Designing a minibinder for an archaeal pRiA4b ORF-3 family protein

The starting design is an 80-residue minibinder that lays its second helix across the acidic loops of a plasmid pRiA4b ORF-3 family protein from an ANME-2 cluster archaeon. All structures and binding outcomes here are computed, and none comes from an experiment.

Target, possibly one domain of the protein: MEDEKVYMFKAALKHRKKSWFHIEIMGNQTLGDFDYIMREAFNHDIWDHLSEFFSGRAWKSKGYGEIDPDGGGSGSKKLIYQLALSEGDKLEYVYDFGDDIQHVITLESIAEPENEVEYPRIISRNKTR

Starting binder: MISREEALEIVEDASPEVRRAFFRLYELLYKAKRHGSSEEKREAAEELLNILGEAADQGDPVAERALAEGLRMVSRVLNQ

Structure prediction before any mutation:
């Protein structure tokens, strides 16, 4: 059931929170899929650098494992619904362990998928970029 | 290879240049361990070790630790 739901997240740069996007991803998709759309949204390099999602504060809370864009890394295949998130929960995401670009991700809603929509997708952004 | 947590501990107080070089080396070797080495990867690793070495030569103790671990990682991953 939750694996067939769409999770809508608000993702923002931690140190410039006006730079944000709403991202939808299905519960049966992976953190590797989430990583890809995060890189696309924030114009990060799709194919370079490792990344990681954390259950709370970057580097301090439990990390879900490294993600390599080629599909490797211990975090890449973890499923969104298996993170057991509730609306309002926050994660942090680091792109590029050297430059330490940190993002805050908040789960805002869980809903039914829309017909003829491909997920993951970016559905809105702060237009003051 | 050391874990991402161990790598972070080595460069926790590093300058941005040292942290970037060390984690770039970490990433390079992470991929080389999974996909094999190449001359291109060997050359990139040497450039990154040189950056760490220059900082260590200036007396940066974090760069000295990062260089020492970088050399061990290169040996374990690329010199087999």
């Amino acid at each position: 059931m939750e694996d067939e739901k769409v999770y809508m997240f608000k993702a923002a740069l931690k140190h410039r929170k006006k730079s944000w996007f709403h991202i939808e991803i299905m519960g049966n998709q992976t953190l590797g899929d989430f990583d890809y759309i995060m890189r696309e949204a924030f114009n990060h390099d799709i194919w370079d650098h490792l990344s990681e999602f954390f259950s709370g504060r970057a580097w301090k809370s439990k990390g879900y494992g490294e993600i390599d864009p080629d599909g490797g890394g211990s975090g890449s295949k973890k499923l969104i619904y298996q993170l057991a998130l509730s609306e309002g929960d926050k994660l942090e995401y680091v792109y590029d362990f050297g430059d330490d670009i940190q993002h805050v991700i908040t789960l805002e809603s869980i809903a039914e998928p829309e017909n003829e929509v491909e997920y993951p997708r970016i559905i809105s952004r702060n237009k003051t970029r | 290879m050391i874990s991402r947590e161990e790598a972070l501990e080595i460069v926790e107080d590093a300058s941005p240049e040292v942290r970037r070089a060390f984690f770039r080396l970490y990433e390079l070797l992470y991929k080389a361990k999974r996909h094999g080495s190449s001359e291109e990867k060997r050359e990139a690793a040497e450039e990154l070790l040189n950056i760490l070495g220059e900082a260590a030569d200036q007396g940066d103790p974090v760069a000295e630790r990062a260089l020492a671990e970088g050399l061990r990682m290169v040996s374990r991953v690329l010199n087999q």

Along helix 2, the binder's R19 and R20 pair with target D100 and D99, F23 rests on target F97 and G98, and E27 hydrogen-bonds to target H49 and L50. Binder Y26 and Y30 meet target L50 and E66, while K31 and R34 reach target D68. From helix 1, R4 and L8 touch target W59. This is the first working design, and each mutant is made from and compared with the working design of the moment.

What happens with E27->N and K31->R in helix 2? Result: the mutant ranks lower. The shorter N27 loses the hydrogen bonds to target H49 and the L50 backbone, bonding to D48 instead. R31 keeps the salt bridge to target D68 and reaches the W47 backbone, but loses D70. Either mutation could be responsible.

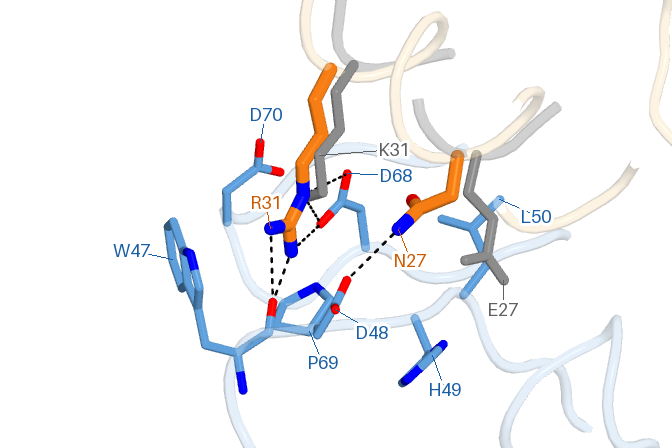
E27->N and K31->R near target W47, H49 and D68, with old side chains gray, new ones orange and target residues blue. The close-ups each come from a single predicted structure, whose polar contacts are dashed; some don't hold up in repeat predictions, and the text doesn't count them.

Does E27->D, which keeps the charge, change anything? Result: predicted binding is greatly reduced. No reliable binding arrangement emerges. Aspartate is one carbon shorter, so it probably cannot reach target H49 and the L50 backbone.

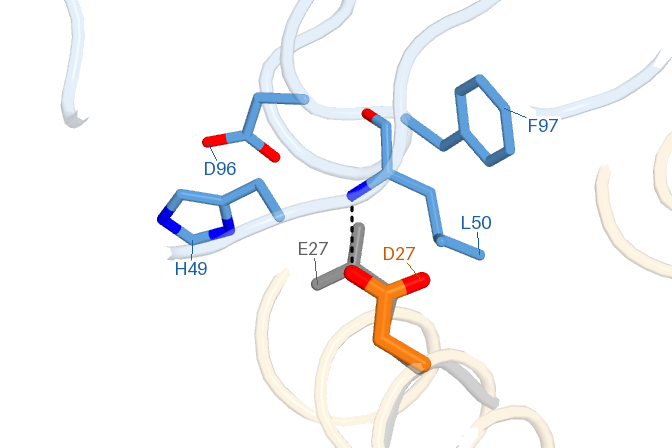
E27->D with target H49, L50, D96 and F97.

How do R20->H and F23->L fare together? Result: this is a much poorer predicted binder. H20 replaces the salt bridge to target D99 with hydrogen bonds to D99 and the G98 backbone. L23 still touches target F97 but leaves G98. Lost charge and a smaller nonpolar surface may both matter.

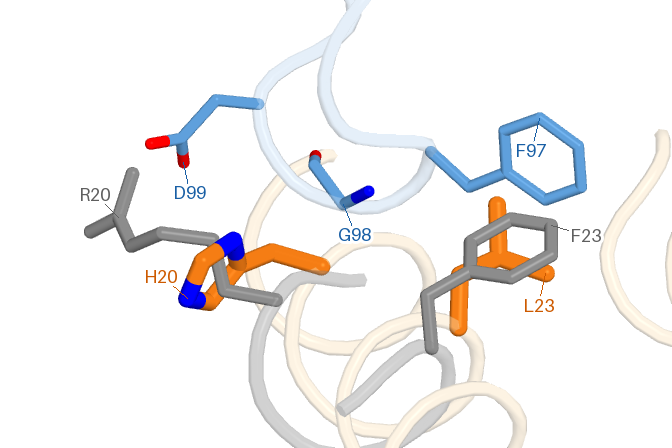
R20->H and F23->L beside target F97, G98 and D99.

What follows from reversing a charge with K31->E? Result: the mutation is computed to be strongly unfavorable. Lysine pairs with target D68 and D70, whereas glutamate finds no lasting partner, presumably because this acidic loop repels it.

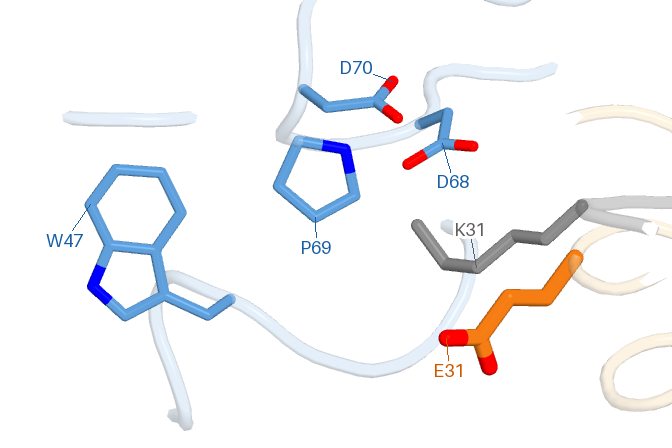
K31->E with target D68, P69 and D70.

And F23->L combined with Y30->W? Result: the mutant ranks far lower. L23 again loses target G98. The larger W30 keeps target L50 and E66 and adds D68 and G73, but binder Y26 comes away from L50. Broader contact at position 30 does not ensure a better fit, though its effect cannot be separated from that of L23.

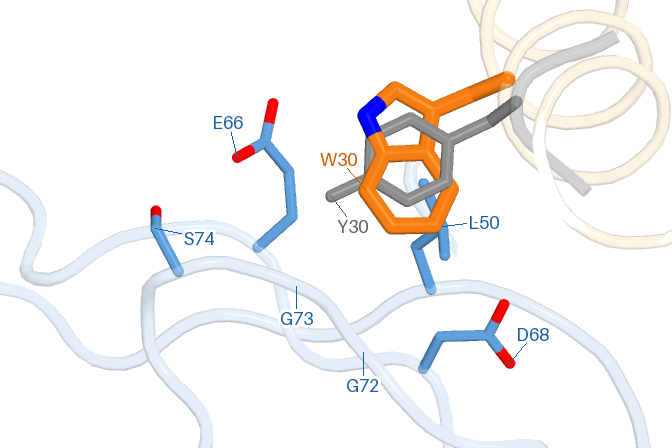
Y30->W among target L50, E66, D68 and G73.

What does R20->L do alone? Result: it is expected to reduce affinity sharply. Leucine lies against target G98 but cannot form arginine's salt bridge to D99. A long, positive side chain probably suits this acidic stretch better.

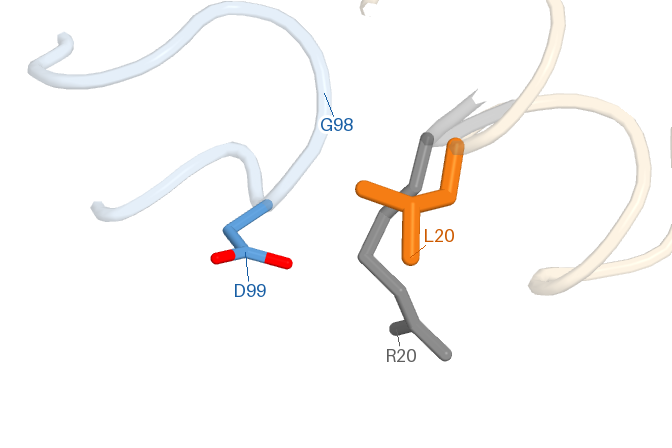
R20->L beside target G98 and D99.

How does K31->R perform with E40->I, in a binder loop? Result: predicted binding is improved. R31 retains lysine's salt bridges to target D68 and D70 and adds a hydrogen bond to the W47 backbone, as its broad guanidinium group allows. Position 40 has no stable target contact before or after. Arginine is the more visible explanation, but neither mutation is tested alone. Both enter the working design.

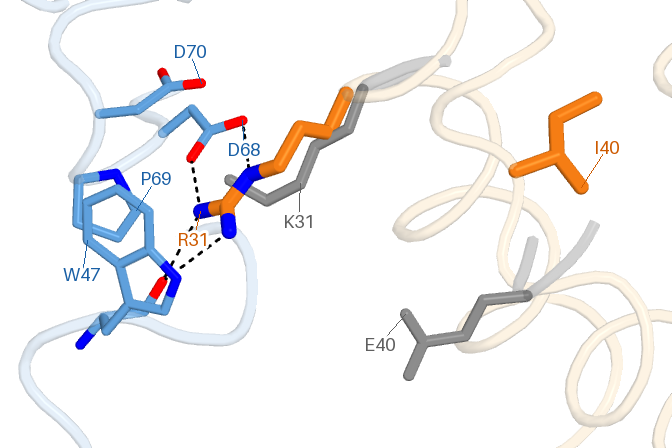
K31->R and E40->I, with target W47, D68 and D70.

What if charges are swapped along helix 2 by E27->K and R34->E? Result: the pair is computed to be highly unfavorable. K27 gains a salt bridge to target D48 but loses the hydrogen bonds to H49 and the L50 and F97 backbones. E34 gives up arginine's salt bridges to target D68 and D70 and only grazes G73. The new pairing apparently cannot cover these losses.

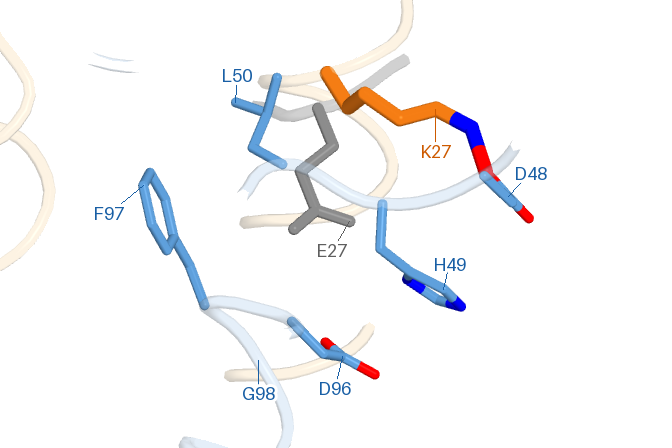
E27->K near target D48, H49, L50 and F97.

How does E27->D behave now that R31 and I40 are present? Result: the mutant ranks far lower. D27 touches target L50 but makes none of glutamate's hydrogen bonds, and it still sits near the like charge of target D96. Reach again appears to matter.

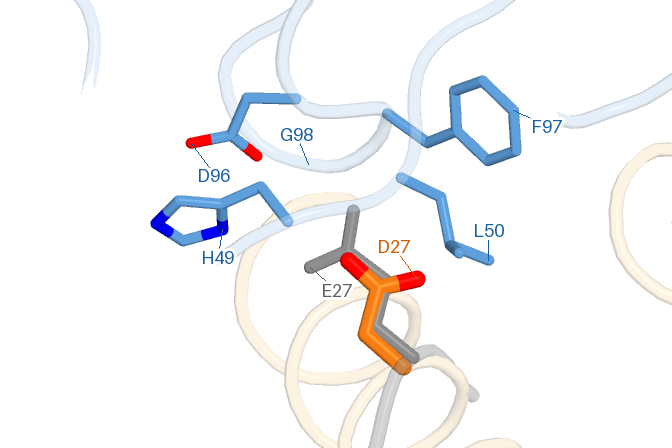
E27->D with target H49, L50 and D96.

What comes of R20->Y and H35->Y, both in helix 2? Result: predicted binding is much reduced. In the working design R20 lies against target G98, whereas Y20 only brushes G98 and D99. Y35 preserves histidine's hydrogen bond to target D70. That points tentatively to position 20, which also loses its positive charge.

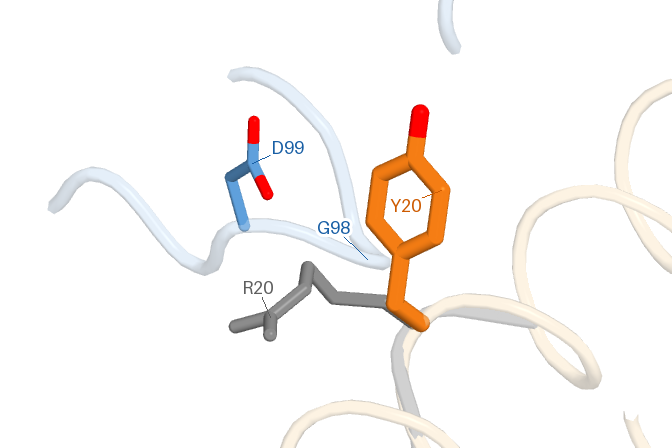
R20->Y beside target G98 and D99.

What is the effect of Y26->D with Y30->K? Result: this is a far poorer predicted binder. The tyrosines both contact target L50, and with charged residues in their place the complex cannot be modelled with confidence. Charges may be poorly tolerated beside that leucine, but the individual effects are unknown.

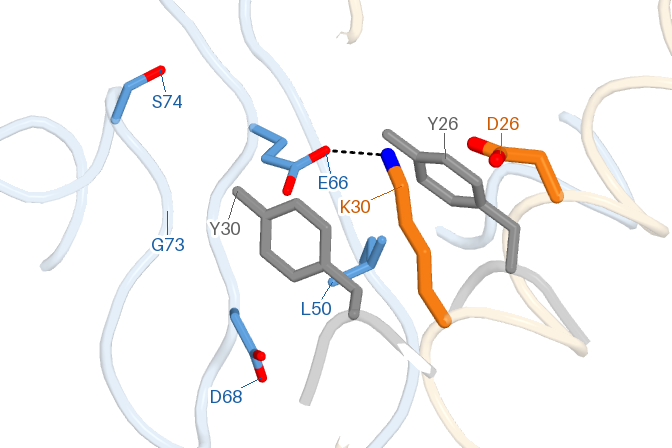
Y26->D and Y30->K near target L50, E66 and D68.

How about the nonpolar exchange F23->V? Result: it is expected to reduce affinity greatly. No dependable placement of the binder is found. Valine is probably too small to replace a ring spread over target F97 and G98, in line with the leucine mutants.

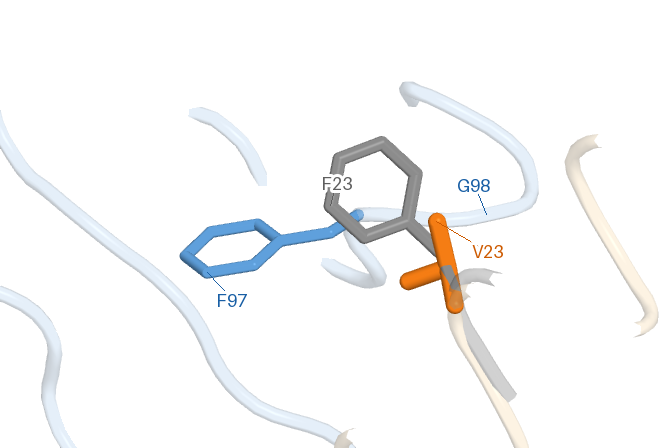
F23->V with target F97 and G98.

Where do R31->Y and R34->E leave the design? Result: it ranks much lower. The binder shifts, and the arginines' salt bridges to target D68 and D70 disappear. Y31 touches target D68 but loses the W47 backbone bond, and E34 holds no contact. This loop seems to call for positive partners.

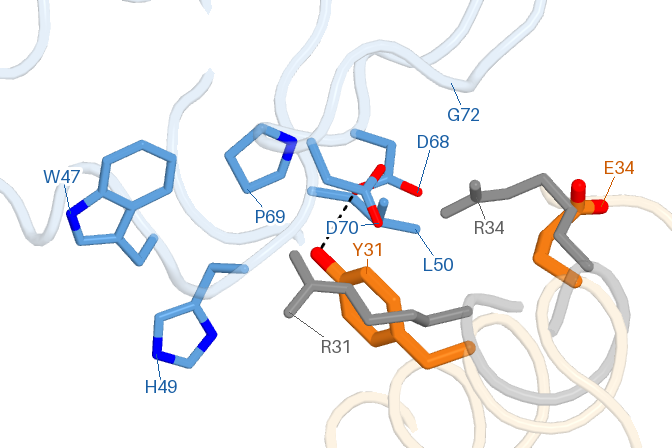
R31->Y and R34->E near target W47, D68 and D70.

What does Y30->E bring? Result: the mutation is computed to be very unfavorable. Tyrosine's contacts with target L50, E66 and G73 give way to a negative charge close to E66. Repulsion is a likely cause.

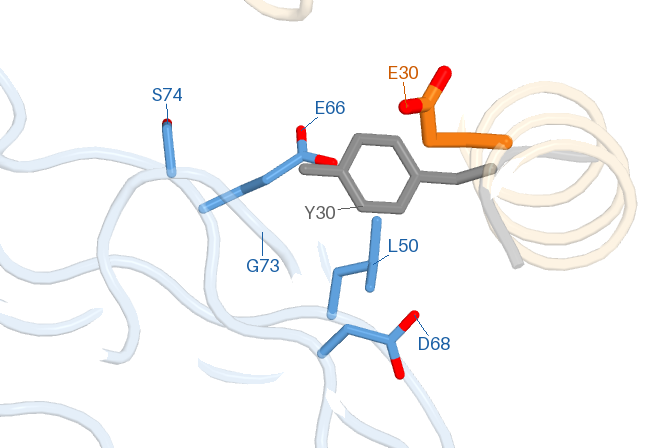
Y30->E near target L50, E66 and G73.

How do F23->W and R34->N compare with the working design? Result: predicted binding is essentially unchanged. W23 keeps target F97 and G98 and extends to W59. N34 trades the salt bridges to target D68 and D70 for a hydrogen bond to D68. A gain may offset a loss, or both may be tolerated. Neither is carried forward.

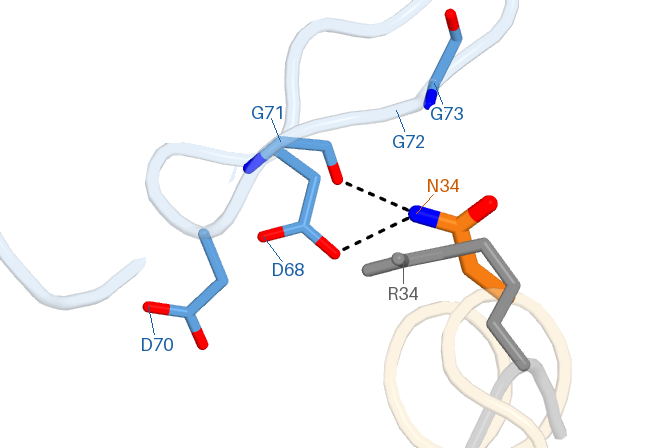
R34->N beside target D68, D70 and G72.

What happens with Y30->V? Result: the mutant is a far better predicted binder. Valine has no persistent target contact, surrendering tyrosine's contacts with L50, E66 and G73. Its neighbors gain, however: binder E27 now touches target F97, and R31 contacts target L50 and forms a salt bridge with D48. A small, uncharged side chain may let the helix settle more closely, which would fit the poor showing of the mutants with tryptophan, lysine or glutamate here. V30 joins the working design.

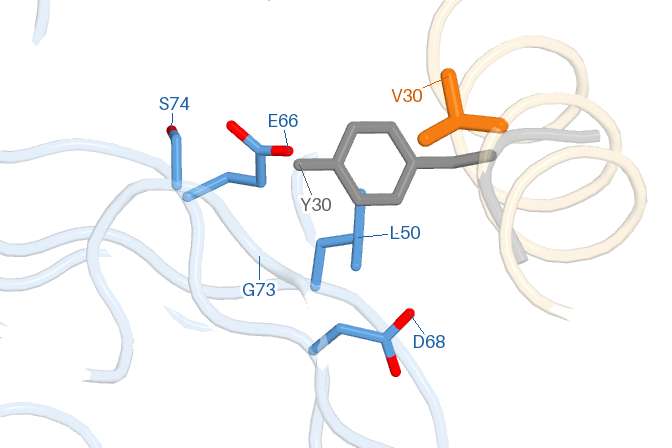
Y30->V with target L50, E66, D68 and G73.

What about R19->V and H35->F, toward opposite ends of helix 2? Result: predicted binding is sharply reduced. R19 only skims target W59 and D100, and V19 makes no lasting contact. H35 hydrogen-bonds to target D68 and touches D70, but F35 lies on F54 and W59, with the binder in a different orientation. Losing a polar partner for the acidic loop may contribute, though the rearrangement obscures the cause.

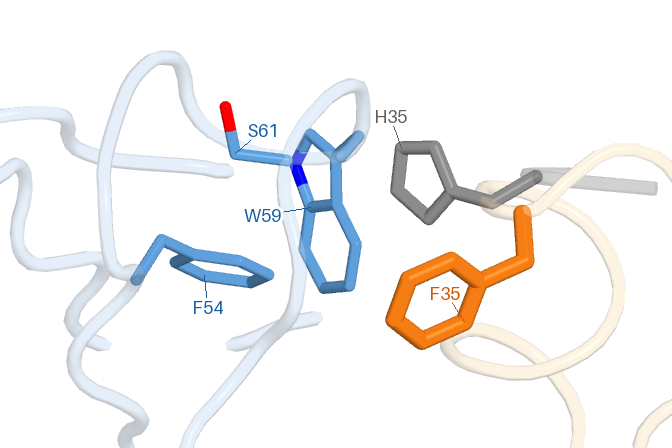
H35->F near target F54, W59 and S61, with the old binder laid onto the new pose.

How does R4->P in helix 1 fare? Result: it is expected to reduce affinity. Proline keeps contact with target W59 and F97 but loses F54 and the salt bridge to E52. Binder E27 also lets go of target F97. Arginine's length and charge probably both help here.

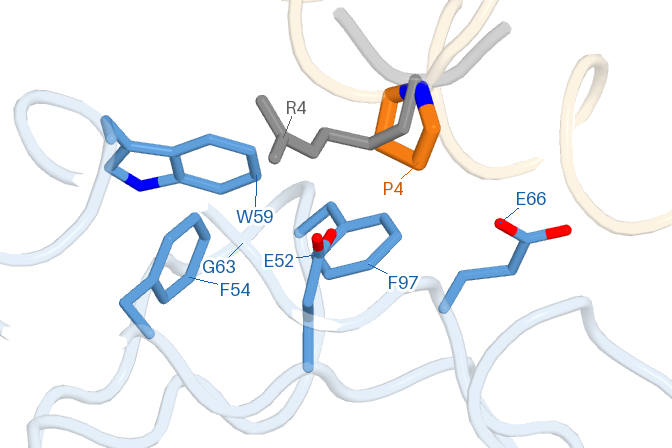
R4->P among target E52, F54, W59 and F97.

What does E27->Q do, keeping the length without the charge? Result: the mutant ranks lower. Q27 hydrogen-bonds to target D68 and the H49 backbone, but loses the bonds to the L50 and F97 backbones. Glutamate's carboxylate seems better suited to accepting those bonds, despite target D96 nearby.

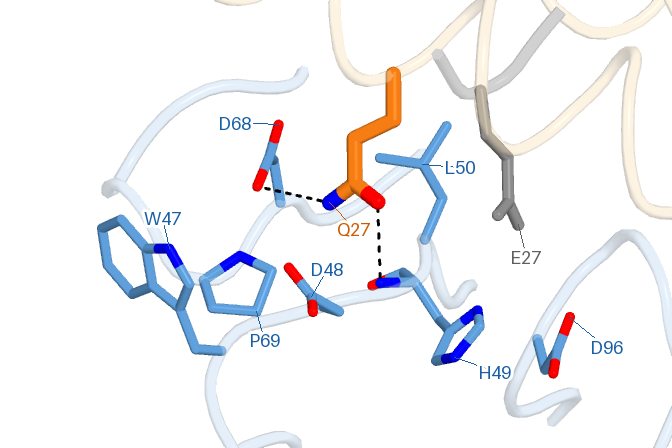
E27->Q near target H49, L50, D68 and D96.

The best design carries Y30->V, K31->R and E40->I. It ranks far higher than the start, and its interface is predicted with confidence.

Final binder: MISREEALEIVEDASPEVRRAFFRLYELLVRAKRHGSSEIKREAAEELLNILGEAADQGDPVAERALAEGLRMVSRVLNQ

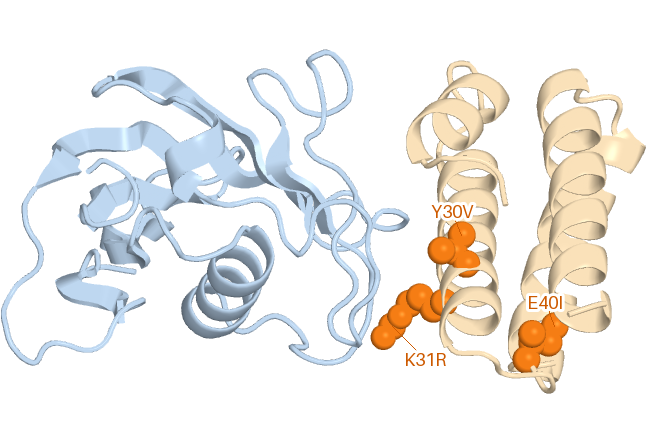
The final complex, with the target pale blue, the binder pale orange and the side chains that differ from the start as orange spheres.

The predictions favor a binder with glutamate at position 27, bonding to target H49 and the L50 and F97 backbones, and a large aromatic at 23 over target F97 and W59. They favor positive side chains facing the acidic patches: arginine at 31 for target D48, D68 and D70, at 4 for E52, and at 20 beside G98 and D99. R34 and H35 add polar contacts around target D68, although asparagine at 34 is tolerated alongside W23. Position 30 does best with a small, uncharged valine, while the contribution of I40 remains unresolved. The changes to avoid are a shorter or uncharged side chain at 27, a small one at 23, loss of arginine at 4 or 20, and negative charge at 30, 31 or probably 34.